Designing a minibinder against bacterial heme oxygenase 2

How can a small helical protein fit a site where greasy and aromatic side chains lie among histidines and positively charged arginines? Nonpolar surfaces need a close match in shape, while polar groups that lose their water need new partners. This is the problem posed by staphylobilin-producing heme oxygenase 2, a bacterial enzyme that degrades heme.

Target sequence: MFIAMNRFKIKLGCEQEFIDIWKGRDSYLNEVSGFQSFNLLQGATNEEYTLFSSHAVWESRAAFDAWTKSEAFRKAHANAGSRRDIYLGHPQLECFEAVI

Starting binder: MTEEEKEDEKILKEVKDLYYYYLENYGIEKAAEMISLIIDFYDKNGKIELADKIFNKFAAFLN

Here is the predicted structure of the unmutated complex.
Amino acid sequence: MFIAMNRFKIKLGCEQEFIDIWKGRDSYLNEVSGFQSFNLLQGATNEEYTLFSSHAVWESRAAFDAWTKSEAFRKAHANAGSRRDIYLGHPQLECFEAVI
Amino acid sequence: MTEEEKEDEKILKEVKDLYYYYLENYGIEKAAEMISLIIDFYDKNGKIELADKIFNKFAAFLN
């Protein structure tokens, strides 16, 4: 089991806009071989931002890598509607292999 | 369309081609790092709207 998490620092007061952007997006992930599940996670809020993360579960690293090279990935990236000004810094991708 | 807008569209196409080249040859982590550097470059040079377009197309969404 392989888990991809993309972490976002969202400016205070922009949380619902960020959630709505992700709700309005078609990822085409249900068409992708080896995809298992997706959730958008809301984490802690501090004085600067609210932490969010995408959480995608894959059968393997190989399935995840194949998806990044697929037409489904390209179609998902053709989407519009995000605003860079609601983010602090860049999204940070972190990937995990299940060892237990 | 202005000359600046034509140049920005050309840059955006070149960034797209480079992004998918990195995906194919170096993987998503390297592609994302390269995109972040390009965004920072244009942001630092006052090309905020172009930096926003690059962010929204290549950095805002990865599942």
């Amino acid at each position: 089991m392989f888990i991809a998490m993309n972490r976002f620092k969202i400016k205070l007061g922009c949380e619902q806009e960020f959630i709505d952007i992700w709700k309005g997006r078609d990822s085409y992930l249900n068409e992708v071989s080896g995809f298992q599940s997706f959730n958008l996670l809301q984490g802690a809020t501090n004085e600067e931002y609210t932490l969010f993360s995408s959480h995608a579960v894959w059968e393997s690293r190989a399935a995840f890598d194949a998806w990044t090279k697929s037409e489904a990935f390209r179609k998902a990236h053709a989407n519009a509607g995000s605003r860079r000004d609601i983010y602090l810094g860049h999204p940070q991708l972190e990937c995990f292999e299940a060892v237990i | 369309m202005t000359e600046e807008e034509k140049e920005d569209e050309k840059i955006l196409k070149e960034v797209k081609d480079l992004y998918y080249y990195y995906l194919e040859n170096y993987g998503i982590e390297k592609a994302a790092e390269m995109i972040s550097l390009i965004i920072d470059f244009y942001d630092k040079n006052g090309k905020i709207e172009l930096a926003d377009k690059i962010f929204n197309k290549f950095a805002a969404f990865l599942n």

The binder has 63 residues, forming three helices and a short tail. Every structure here is modelled, and each effect on binding comes from a computed assessment of the interface rather than an experiment. Each mutant is made from the running best and compared with it.

1. What does L23I do in the binder's first helix? Prediction: the mutant ranks higher and becomes the running best. Leucine rests against the target's F73, whereas isoleucine also reaches T68. Branching closer to the backbone probably fits this patch better without adding bulk.

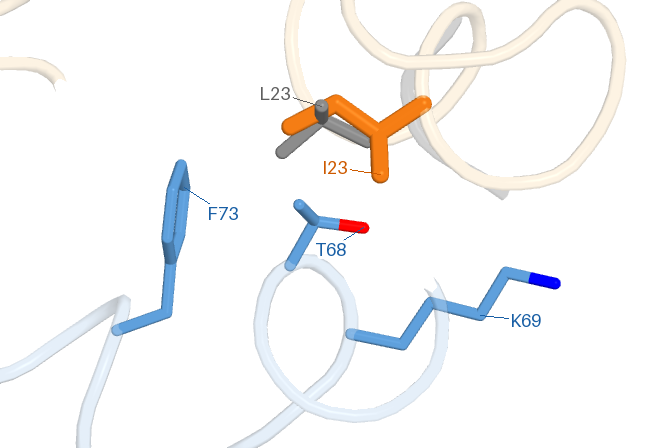
L23I beside target T68, K69 and F73, with the old side chain in gray, the new one in orange and target residues in blue. Here and below, any dashes link polar atoms that lie close in one sampled model; only those that persist from model to model count as bonds in the text.

2. How does L12F/F61R/L62V fare? Prediction: the modelled interaction is essentially unchanged, and the running best stays. Binder position 12 has no steady target contact either way. In the tail, R61 gives up phenylalanine's contacts with target I21 and W22 and brings a like charge near R25, while the binder's V62 only grazes the target. New backbone-directed hydrogen bonds to target H77 and R84 may compensate.

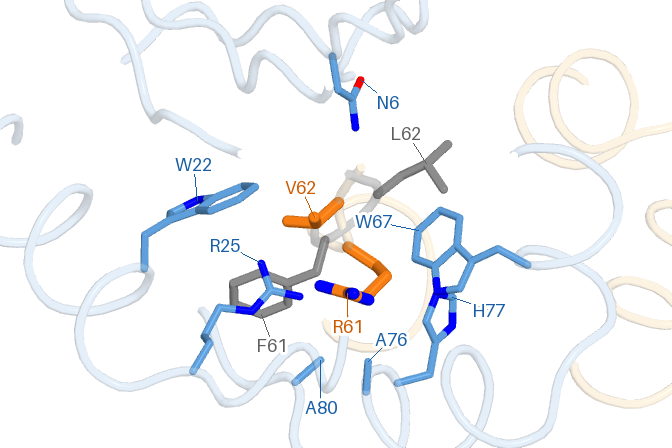
F61R and L62V among target N6, W22, R25, W67 and A76.

3. What follows from N56L/K57F/F61P? Prediction: a gain, and all three mutations are carried forward. Binder L56 trades a hydrogen bond to the target's S82 backbone for contact along G81 to R84. Binder F57 settles against target H77, which lysine only brushed. In the tail, P61 retains target I21, W22 and R25, adds N79 and forms a backbone hydrogen bond to R25. Broader packing and a stiffer tail may help, but no single mutation can take the credit.

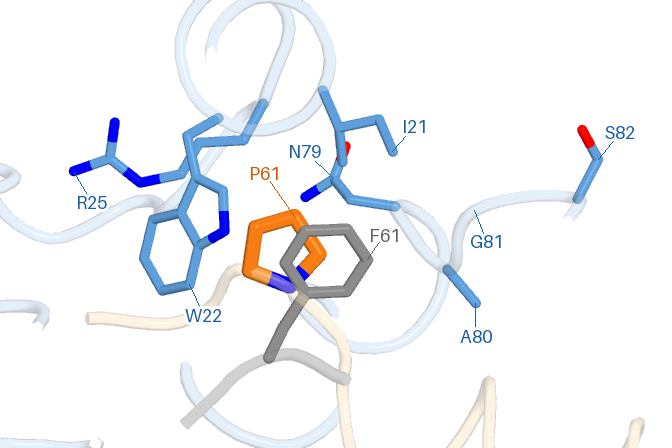
F61P with target I21, W22, R25 and N79 to S82.

4. Where does Y20F/E24N/F57Y rank? Prediction: far lower, so it is dropped. Binder F20 still lies against target F73 and R74 but lacks the hydroxyl that bonded to H77. Binder position 24 still skims target K69, and position 57 stays on target H77. The missing hydrogen bond is a possible cause, though the other mutations could also contribute.

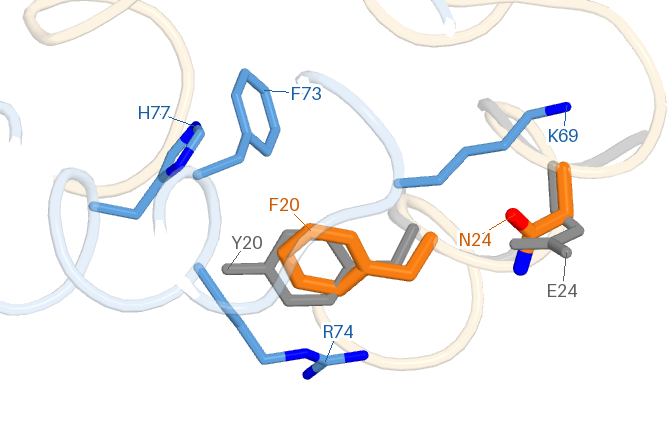
Y20F and E24N near target K69, F73, R74 and H77.

5. What about Y20T alone? Prediction: a large loss, and tyrosine stays. Threonine makes no lasting target contact, whereas tyrosine met target F73 and R74 and hydrogen-bonded to H77. A short side chain apparently cannot span the gap from the first helix.

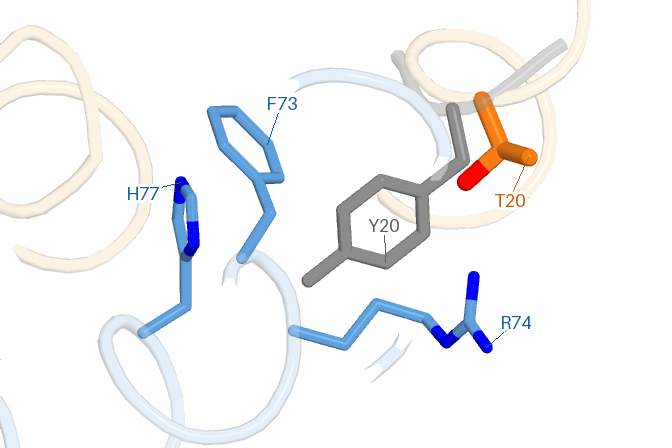
Y20T with target F73, R74 and H77.

6. How does the interface respond to F57L? Prediction: the modelled interaction gets weaker, so phenylalanine is retained. Leucine hardly reaches the target's H77, and binder Y20 also loses its hydrogen bond to that residue. A flat ring probably covers the histidine better than a branched aliphatic group does.

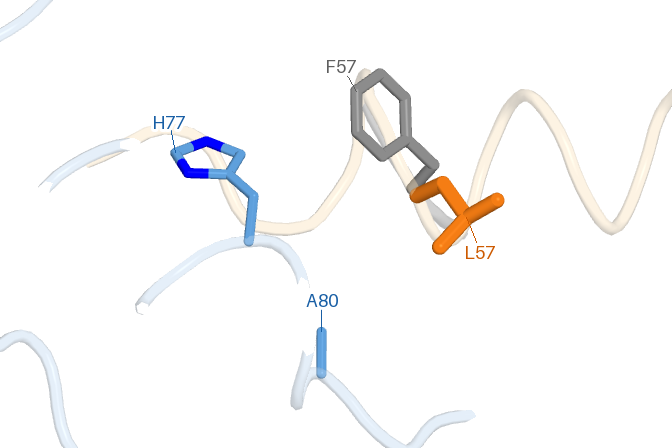
F57L beside target H77 and A80.

7. What happens with P61V in the tail? Prediction: the mutant ranks lower and is set aside. Valine leaves proline's site on target I21, W22, R25 and N79 and merely brushes F73. The binder's neighbouring L62 shifts from target W67 and F73 to N6, F8 and P91. Proline's restricted backbone may help hold the tail in place.

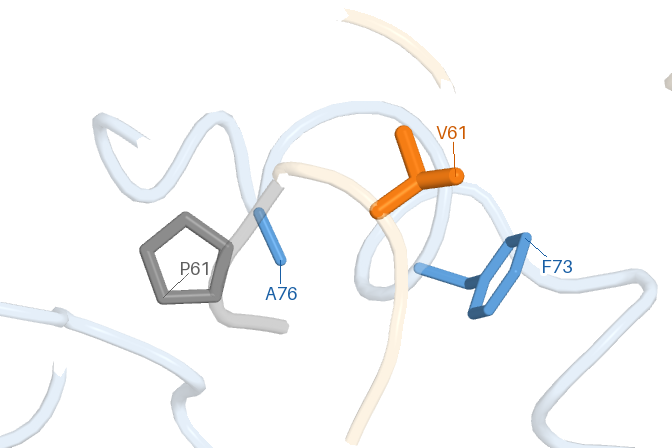
P61V near target F73 and A76, with the old binder laid onto the new pose.

8. What does S36Y do in the second helix? Prediction: it is expected to diminish binding sharply, and serine remains. Tyrosine keeps serine's contact with target H90, reaches P91 and hydrogen-bonds to its backbone. Elsewhere, however, binder Y20 loses its bond to target H77, and binder F55 and L56 part from target H90 and G81, respectively. The larger residue seems to win local contacts by disturbing the wider fit.

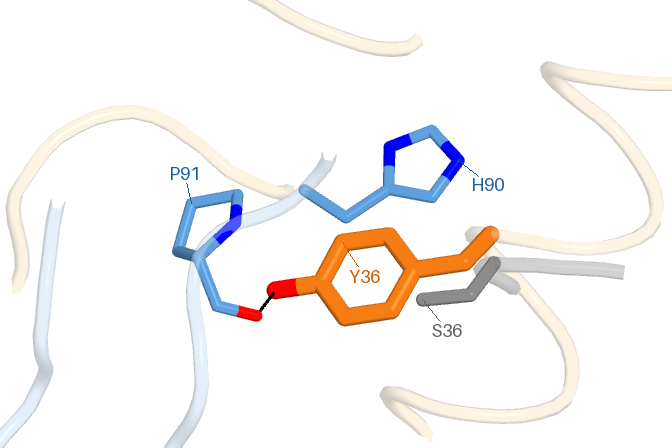
S36Y beside target H90 and P91.

9. How does L62V fare on its own? Prediction: the modelled interaction gets stronger, making this the running best. Valine keeps leucine's contacts with target F73, A76 and H77 but lets go of W67. No new contact explains the gain, though a compact side chain may sit more easily here. Mutant 2 contained the same mutation, so its effect evidently can be hidden or altered by the residues around it.

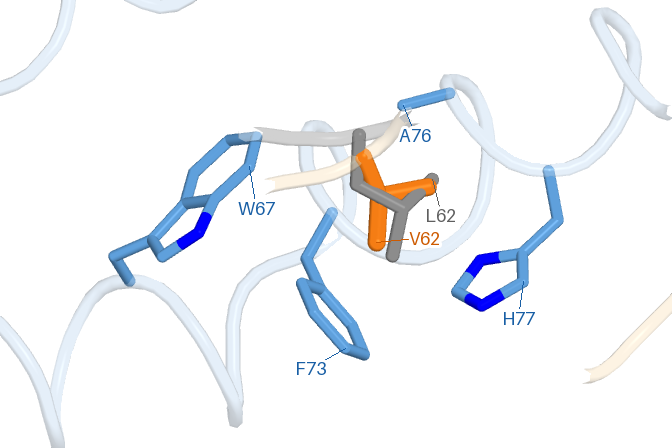
L62V among target W67, F73, A76 and H77.

10. What is the effect of D52T in the third helix? Prediction: little change, and the mutation is not kept. Threonine still touches the target's R84 but cannot form aspartate's salt bridge. That ion pair may be worth little, perhaps because binder D43 also pairs with this arginine.

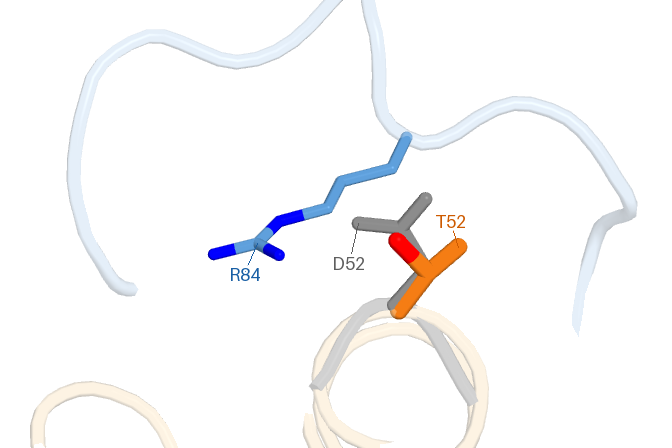
D52T next to target R84.

11. And what of D43A in the second helix? Prediction: the mutant ranks about level with the running best, which stands. Alanine loses the salt bridge to target R84 and has no steady contact of its own. With binder D52 present, this acid also appears dispensable.

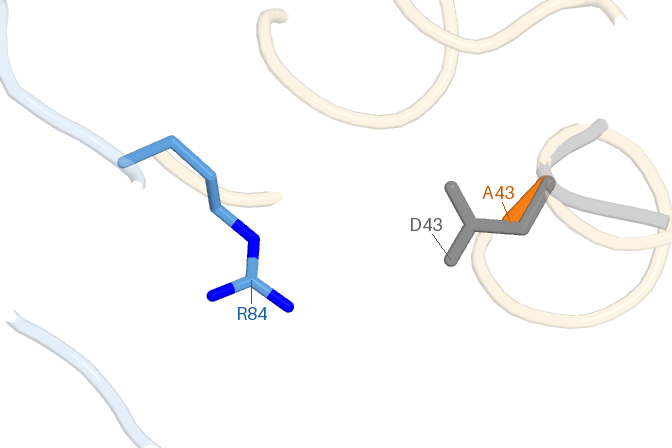
D43A with target R84.

12. Where does D52G leave the design? Prediction: neither a clear gain nor a clear loss, so aspartate stays. Glycine gives up the salt bridge and nearly all contact with target R84. Together with the threonine result, this suggests that neither charge nor bulk matters much at this position.

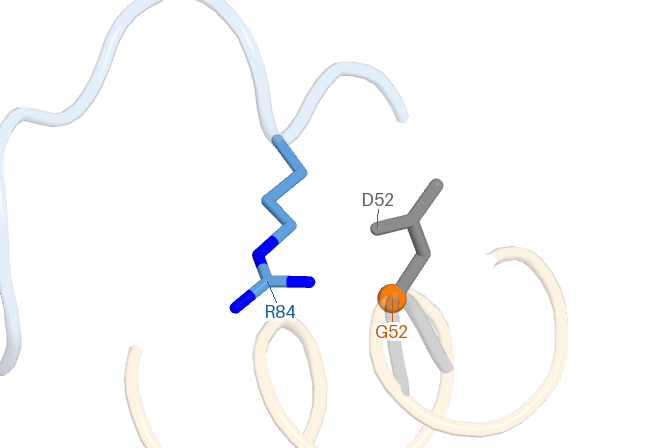
D52G near target R84.

13. What comes of I28Y? Prediction: a loss, leaving isoleucine in place. Both side chains meet target F64, T68, F73 and L93, so the contacts alone do not explain the difference. This largely nonpolar patch may be less suited to tyrosine's size or hydroxyl.

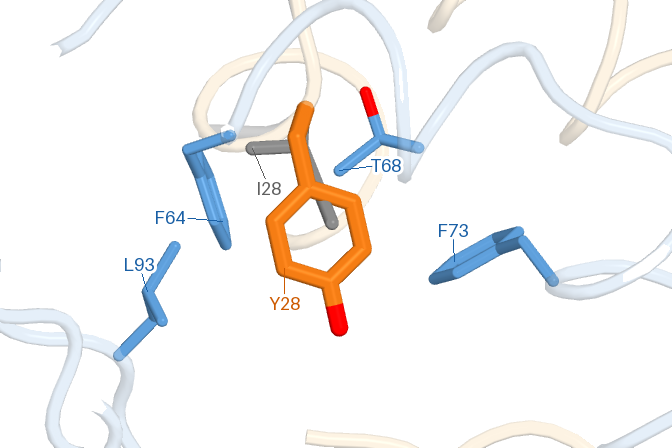
I28Y among target F64, T68, F73 and L93.

14. How does Y20F/I23M/S36N compare? Prediction: the modelled interaction gets much weaker, and none of the mutations is kept. Each position holds its target partners: F73 and R74 for 20, T68 and F73 for 23, and H90 for 36. Yet binder F55, F58 and A59 lose target H90, P91 and Y87, respectively, suggesting that the third helix shifts. Y20F also appeared in mutant 4 but is not isolated in either case. The running best now lacks the hydrogen bond from binder Y20 to target H77, so losing it cannot be the cause here.

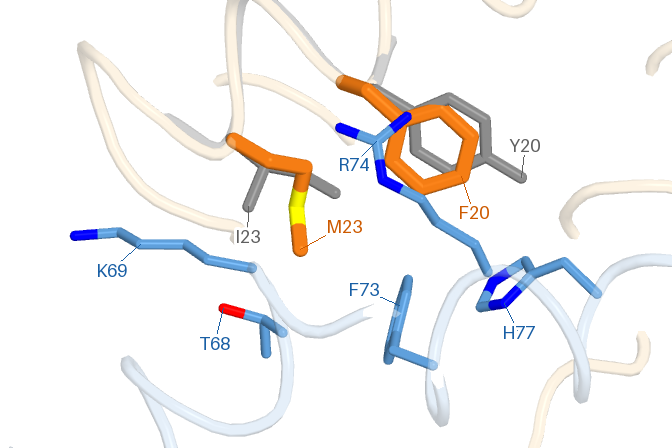
Y20F and I23M with target T68, K69, F73, R74 and H77.

15. What does A59F do in the third helix? Prediction: it is expected to diminish binding greatly, so alanine stays. Alanine sits against target Y87, while phenylalanine lies on H90 and P91 instead. Binder F58 loses target P91, and binder Y20 loses target F73. The ring probably crowds its neighbours and unsettles more distant packing.

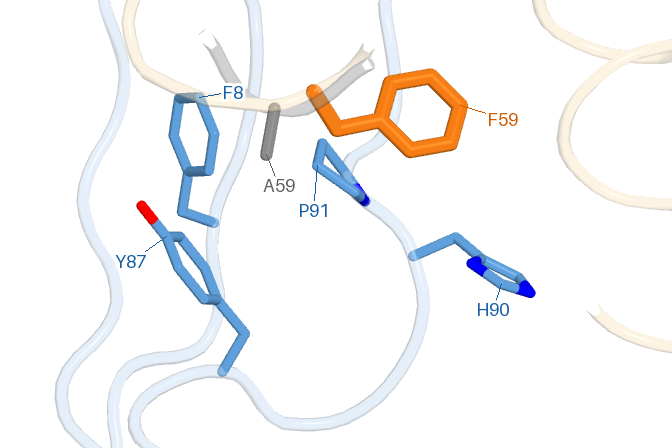
A59F among target F8, Y87, H90 and P91.

16. What results from E29Q? Prediction: the ranking scarcely moves, and glutamate is retained. A salt bridge with target R61 gives way to a hydrogen bond to the backbone of target L93. One polar interaction plausibly substitutes for the other.

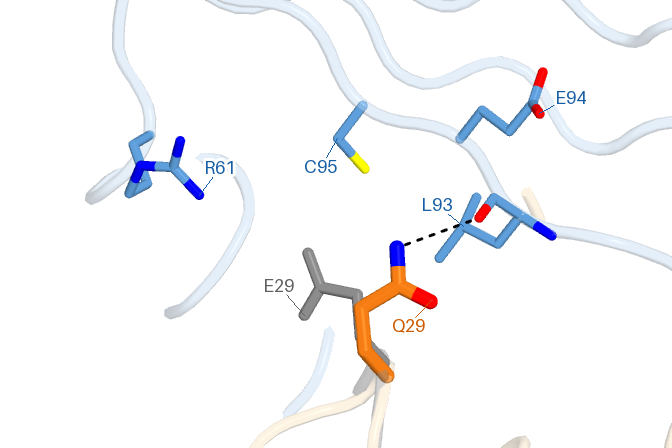
E29Q with target R61, L93, E94 and C95.

The best design overall is mutant 9, which carries L23I/N56L/K57F/F61P/L62V. It ranks far higher than the starting binder, and its interface is predicted with confidence.

Final binder: MTEEEKEDEKILKEVKDLYYYYIENYGIEKAAEMISLIIDFYDKNGKIELADKIFLFFAAPVN

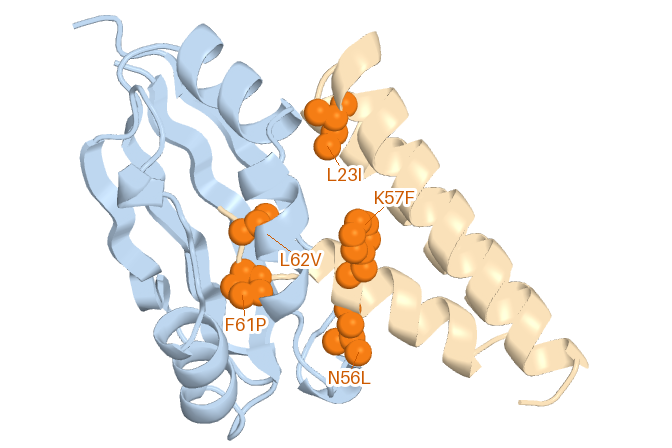
The final complex, with the target in pale blue, the binder in pale orange and side chains that differ from the start as orange spheres.

What does this target want from a binder? The predictions favor closely fitted, mostly nonpolar packing. Around target T68 and F73, they favor isoleucine at binder positions 23 and 28, with tyrosine at 20 reaching target F73 and R74. At binder position 57, phenylalanine suits target H77 better than leucine does. Binder L56 covers target G81 to R84, although its contribution is never isolated. In the tail, the preferred pair is proline at 61, against target I21, W22 and R25, and valine at 62, against target F73, A76 and H77.

Near target Y87, H90 and P91, where binder F55 and F58 already supply rings, the predictions favor small residues at binder positions 36 and 59. They disfavor adding aromatic bulk there or at 28, shortening residue 20 to threonine, and replacing the tail's proline with valine. The salt bridges from binder positions 29, 43 and 52 can each be given up at little predicted cost, though their combined removal is untested. Above all, the predictions favor side chains that fit their own patch without displacing the packing around them.